Reshaping a nanobody against the DinG helicase

The starting design was a nanobody that sat against a largely helical patch of DinG, an ATP-dependent DNA helicase from Enterobacteriaceae. Every structure and binding effect here was computed, and none came from experiment.

Target sequence: MEQGKIVIPQMRYEPLIDNEEQHIAEMAAYFRQALESKKHHGMLVLFASGRAMQRFLEHVTDLRLLLLVQGDQPRYRLVELHRKRVANGERSVLIGLQSFAEGLDLKGDLLTQVHIHKIAFPPIDSPVVITEGEWLKSLNRYPFEVQSLPSASFNLIQQVGRLIRSHGCWGEVVIYDKRLLTKSYGQRLLNALPVFPIERPEVPEVKKRPTKVVAGRKKSIRAKGRAPTDR

Starting nanobody, numbered sequentially along the chain: QVQLQESGGGLVQAGGSLRLSCAASAASNQKLYMGWYRQAPGKERAAAAAANDGDLILAADSVKGRFTISRDNAKNTVYLQMNSLKPEDTAVYYCAAFDKYYFTYLYWGQGTQVTVSS

The nanobody's Y33, Y37, A50 and F98 gathered around the target's stretch from T61 to L66. CDR2 hydrogen-bonded through its backbone to the target's Q73, while its D55 formed salt bridges with R77 and K84. In CDR3, K100 paired with the target's E90. Mutations below are all in the nanobody, and each mutant was built from the running best.

The G35E+Y105R mutant was predicted to underperform the starting design by a wide margin. The CDR1 glycine had grazed the target's L65, and the CDR3 tyrosine had rested on K224. No reliable pose emerged, and neither mutation could be blamed separately.

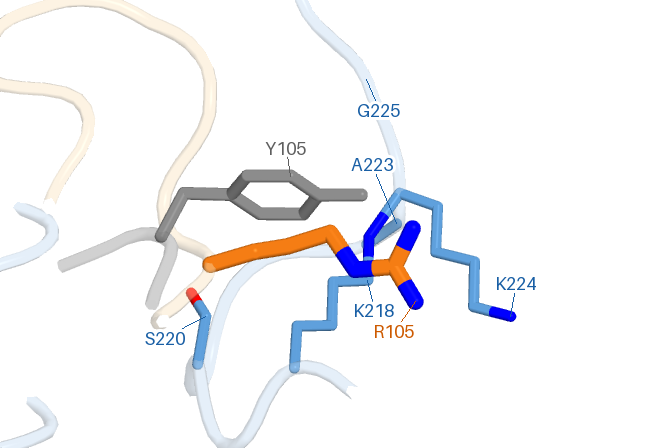
Y105R laid onto the earlier pose near the target's K224 and G225, with the old side chain gray, the new one orange and target residues blue. Each close-up shows one of several predicted models, with close polar atoms joined by dashes; a bond that most other predictions lack is treated as absent in the text.

G35R raised a flag for a large predicted affinity loss. Again the model could not place the nanobody convincingly. Glycine has no side chain, so the spot beside the target's L65 may have lacked room for a long, charged one.

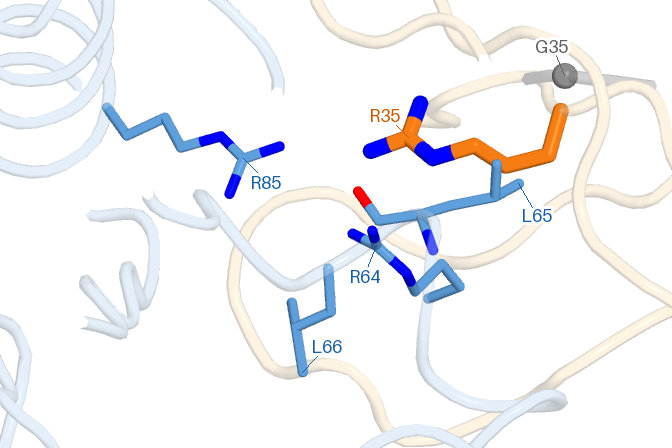
G35R laid onto the earlier pose, with the target's R64, L65, L66 and R85.

By the model's reckoning, G35K was a far weaker binder than the running best. Lysine is slimmer than arginine but also left the pose unresolved, consistent with a cramped, greasy spot by the target's L65.

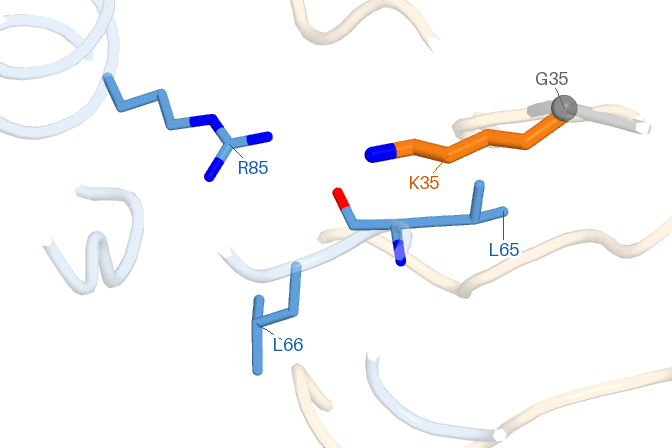
G35K laid onto the earlier pose, with the target's L65, L66 and R85.

The L106F change seemed to hurt predicted binding. Leucine and phenylalanine at this CDR3 position both leaned on the target's D62, so the larger ring gained no new partner. The contacts did not explain the decline.

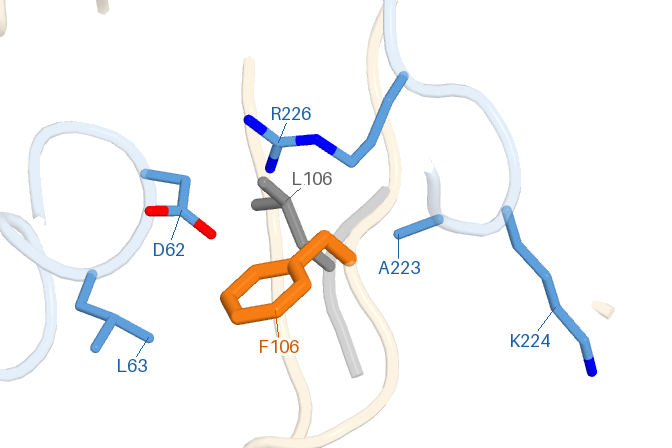
L106F near the target's D62 and L63, with the old binder laid onto the new pose.

Modelled binding after D55G+Y101V deteriorated sharply. Glycine gave up the aspartate's salt bridges to the target's R77 and K84 and its contact with L81, while position 101 had no lasting partner either way. The pose moved, loosening contacts with the target's R64, L63 and K224. The lost charge pairing was the likelier cause, though it was not isolated.

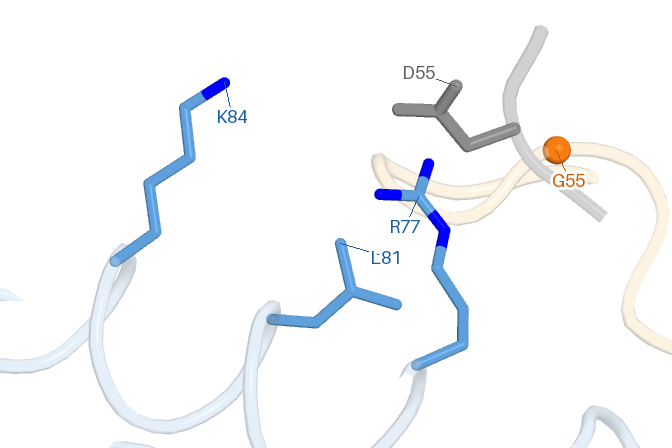
D55G with the target's R77, L81 and K84.

The F98Y mutant's predicted affinity was roughly maintained. The CDR3 ring still lay against the target's D62, L63 and L65, now also reaching L66 and hydrogen-bonding to the D62 backbone. The new bond may only have repaid the cost of taking a hydroxyl out of water. Phenylalanine stayed.

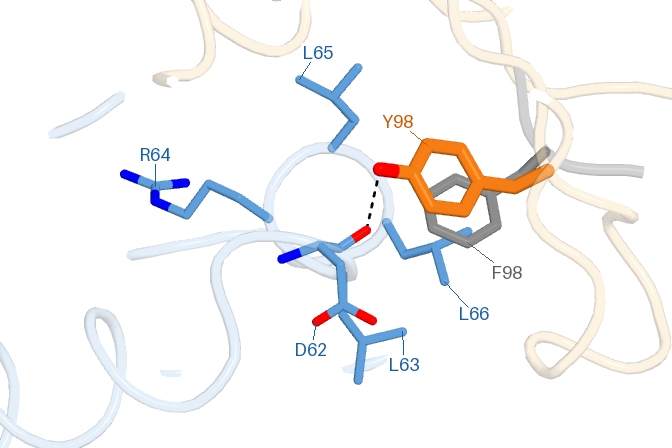
F98Y with the target's residues D62 through L66.

In the model, G35H+Y102A fell far short of the running best. The tyrosine had only brushed the target's R222, and the mutant had no dependable pose. Its removal could have mattered, but the result matched every other replacement of the nanobody's G35.

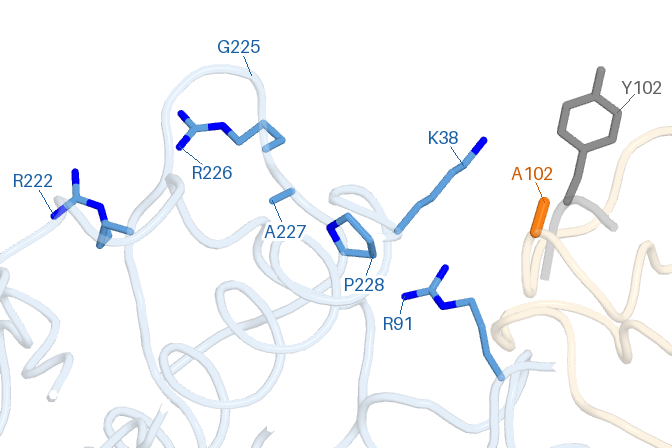
Y102A with the target's K38, R91 and R222.

D53N+Y101R was flagged for a possible loss of predicted affinity. Asparagine removed a negative CDR2 charge near the target's E90 and skimmed N88, while the arginine just reached K38. Easing repulsion might have helped, but the pose shifted and the nanobody's L56 lost its backbone hydrogen bond to the target's Q73.

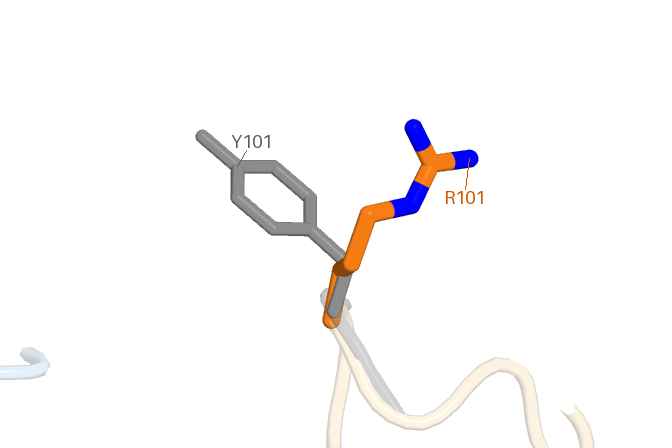
Y101R, with the old binder laid onto the new pose and no target residue close enough to draw.

The model rated L58F+Y101R a stronger binder than the running best. Like the leucine before it, the CDR2 phenylalanine lay against the target's R64 and D72, and R101 found no steady partner. A flat ring can suit an arginine neighbor, although the gain could not be assigned to either mutation. The nanobody's D55 lost touch with the target's L81 and K84, as did Y105 with K224. This mutant became the running best.

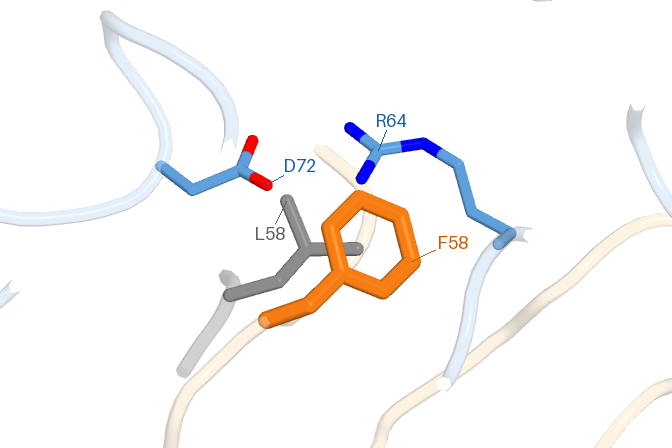
L58F with the target's R64 and D72.

The F98Y+F103Y change seemed to do little for computed binding. In a shifted pose, Y98 kept the target's L63, L65 and L66 but lost D62. Y103 stayed against R91 and hydrogen-bonded to its backbone, while leaving L35 and L66. Polar gain and greasy loss may have cancelled, and neither mutation was kept.

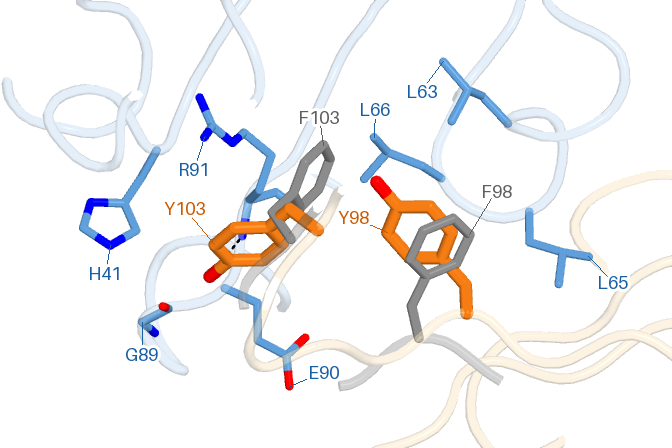
F98Y+F103Y with the target's L63, L65, L66 and R91.

Predicted binding improved after F103G. The ring's contacts with the target's L35, L66 and R91 gave way to a hydrogen bond from the CDR3 backbone to R91. Glycine perhaps let the loop settle closer than either aromatic residue could. As the pose adjusted, the nanobody's D55 regained the target's L81 and I57 reached L68, though hydrogen bonds to E90 and D62 disappeared. G103 was carried forward.

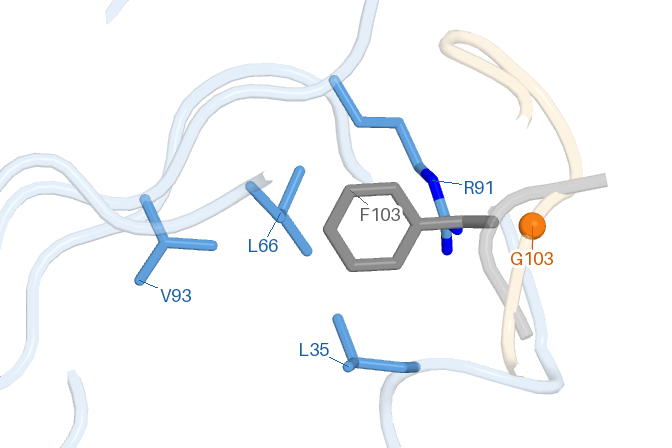
F103G with the target's L35, L66, R91 and V93.

The F58D+Y105W mutant's modelled affinity decreased steeply. Aspartate formed a salt bridge with the target's R64 but also sat near the negative D72, a plausible source of repulsion. Position 105 made no lasting contact before or after. The pose moved, and CDR2 lost contacts with the target's L81 and R85.

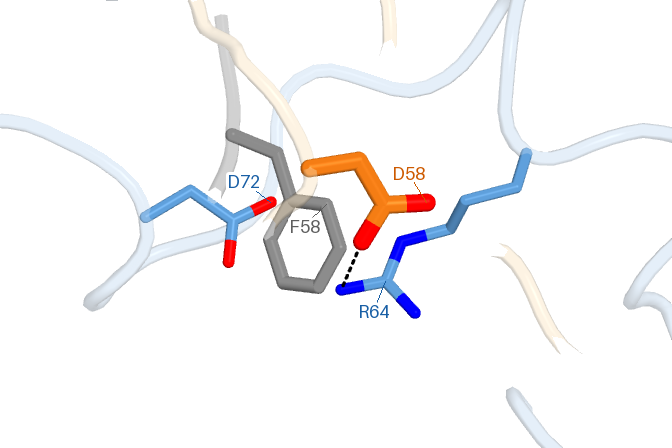
F58D with the target's R64 and D72.

T104D was predicted to underperform the running best. The CDR3 aspartate gained a salt bridge to the target's K38 but remained against E36, putting like charges together. That may have driven the shift in pose, which cost contacts with the target's L81, R85 and G89.

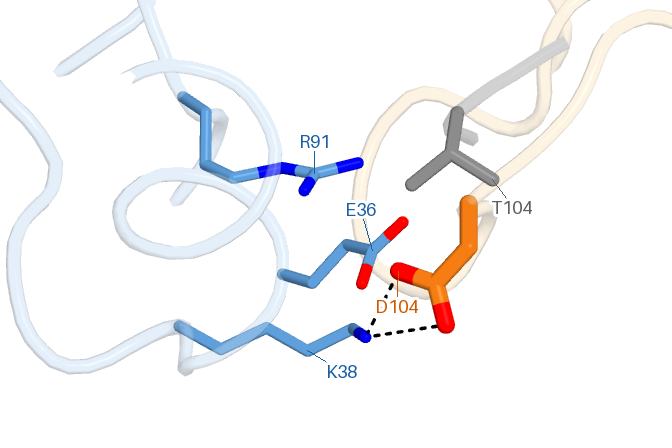
T104D with the target's E36, K38 and R91.

Y33V+T104D was flagged as making little difference to predicted affinity. The CDR1 tyrosine had touched the target's L65, L66 and R85 and hydrogen-bonded to R85 and the R91 backbone. Valine kept only L65, while D104 again paired with K38. Since T104D alone had hurt, valine apparently compensated, perhaps through a shifted pose in which the nanobody's A50, D55 and K100 reached the target's L65, K84 and L66, respectively. The pair was not kept.

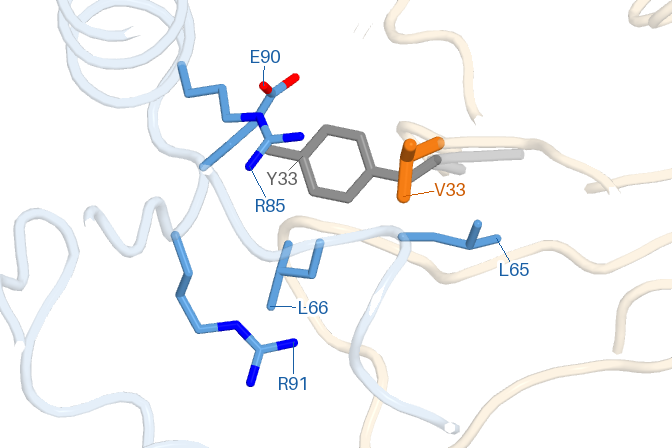
Y33V with the target's L65, L66, R85, E90 and R91.

By the model's estimate, Y33K was a much weaker binder than the running best. Lysine traded the tyrosine's contacts for a salt bridge to the target's E90, at the price of sitting near the positive R85. The nanobody's K100 also lost its backbone bond to the target's R91. Valine had been tolerated alongside T104D, so charge looked more suspect than the missing ring.

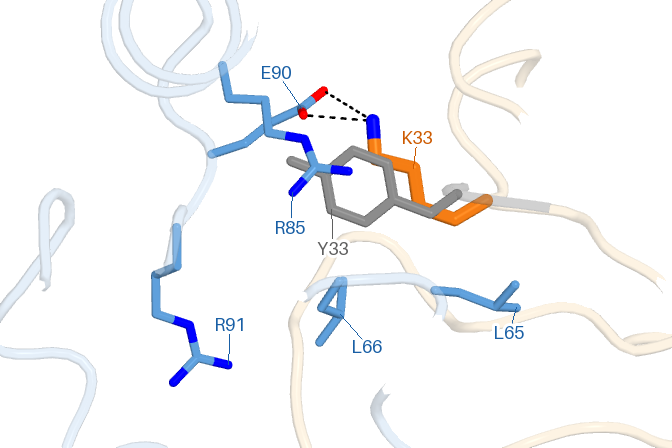
Y33K with the target's L65, L66, R85, E90 and R91.

The N52D+L106I change seemed to help predicted binding. In CDR2, aspartate surrendered asparagine's contacts with the target's L81 and R85 and sat near the like-charged E90. Isoleucine kept the target's D62 but lost L65. Those local changes did not explain the gain, which may have arisen elsewhere: the nanobody's D55 recovered its bridge to the target's K84, L56 bonded to Q73 again, and E44 met K212. Both mutations were kept.

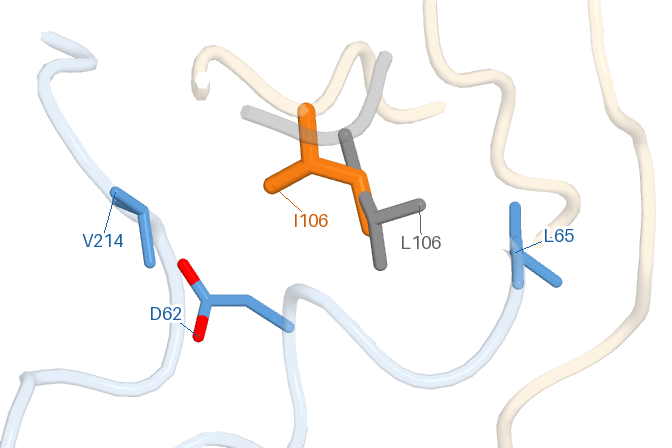
L106I with the target's D62, L65 and V214.

Computed binding after Y105M remained comparable. Neither tyrosine nor methionine engaged the target consistently, which suggested that this CDR3 side chain mattered little in the current pose. Tyrosine stayed.

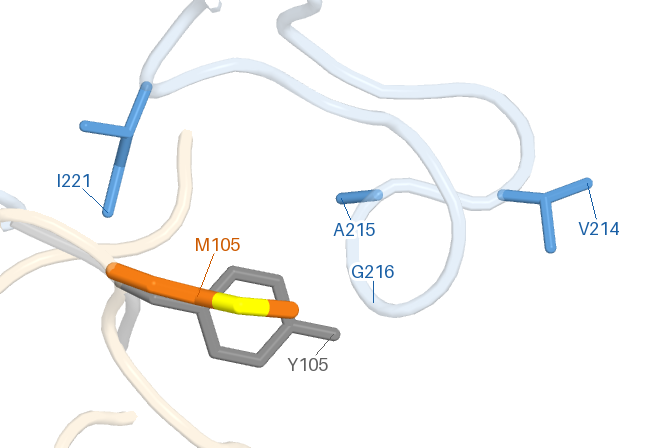
Y105M with the target's V214, A215, G216 and I221.

The best design overall carried N52D+L58F+Y101R+F103G+L106I. It had a confidently modelled interface and was predicted to bind far better than the start.

Final nanobody: QVQLQESGGGLVQAGGSLRLSCAASAASNQKLYMGWYRQAPGKERAAAAAADDGDLIFAADSVKGRFTISRDNAKNTVYLQMNSLKPEDTAVYYCAAFDKRYGTYIYWGQGTQVTVSS

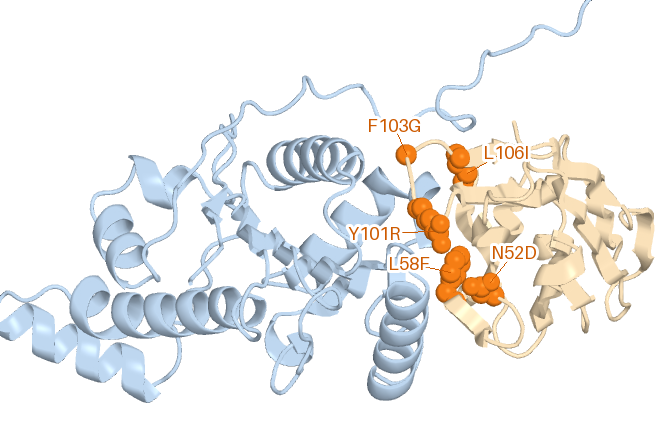
The whole final complex, with the target pale blue, the nanobody pale orange and side chains that differ from the start as orange spheres.

On this target, the predictions favored uncharged cover for L63, L65 and L66, supplied by the nanobody's Y33, Y37 and F98, with glycine retained at 35. In CDR2, the preferred designs had an acid at 55 facing the target's R77 and K84, a phenylalanine at 58 against R64 and D72, and backbone bonds to Q73. In CDR3, they had K100 paired with the target's E90, a neutral threonine at 104 beside E36, and glycine at 103, with the loop's backbone bonding repeatedly to R91.

The predictions disfavored bulky or charged residues at nanobody position 35 and phenylalanine at 106. They also argued for caution with new charges where the target mixes acids and bases: K33, D58 and D104 each gained a salt bridge next to a like charge, and none belonged to an improved mutant.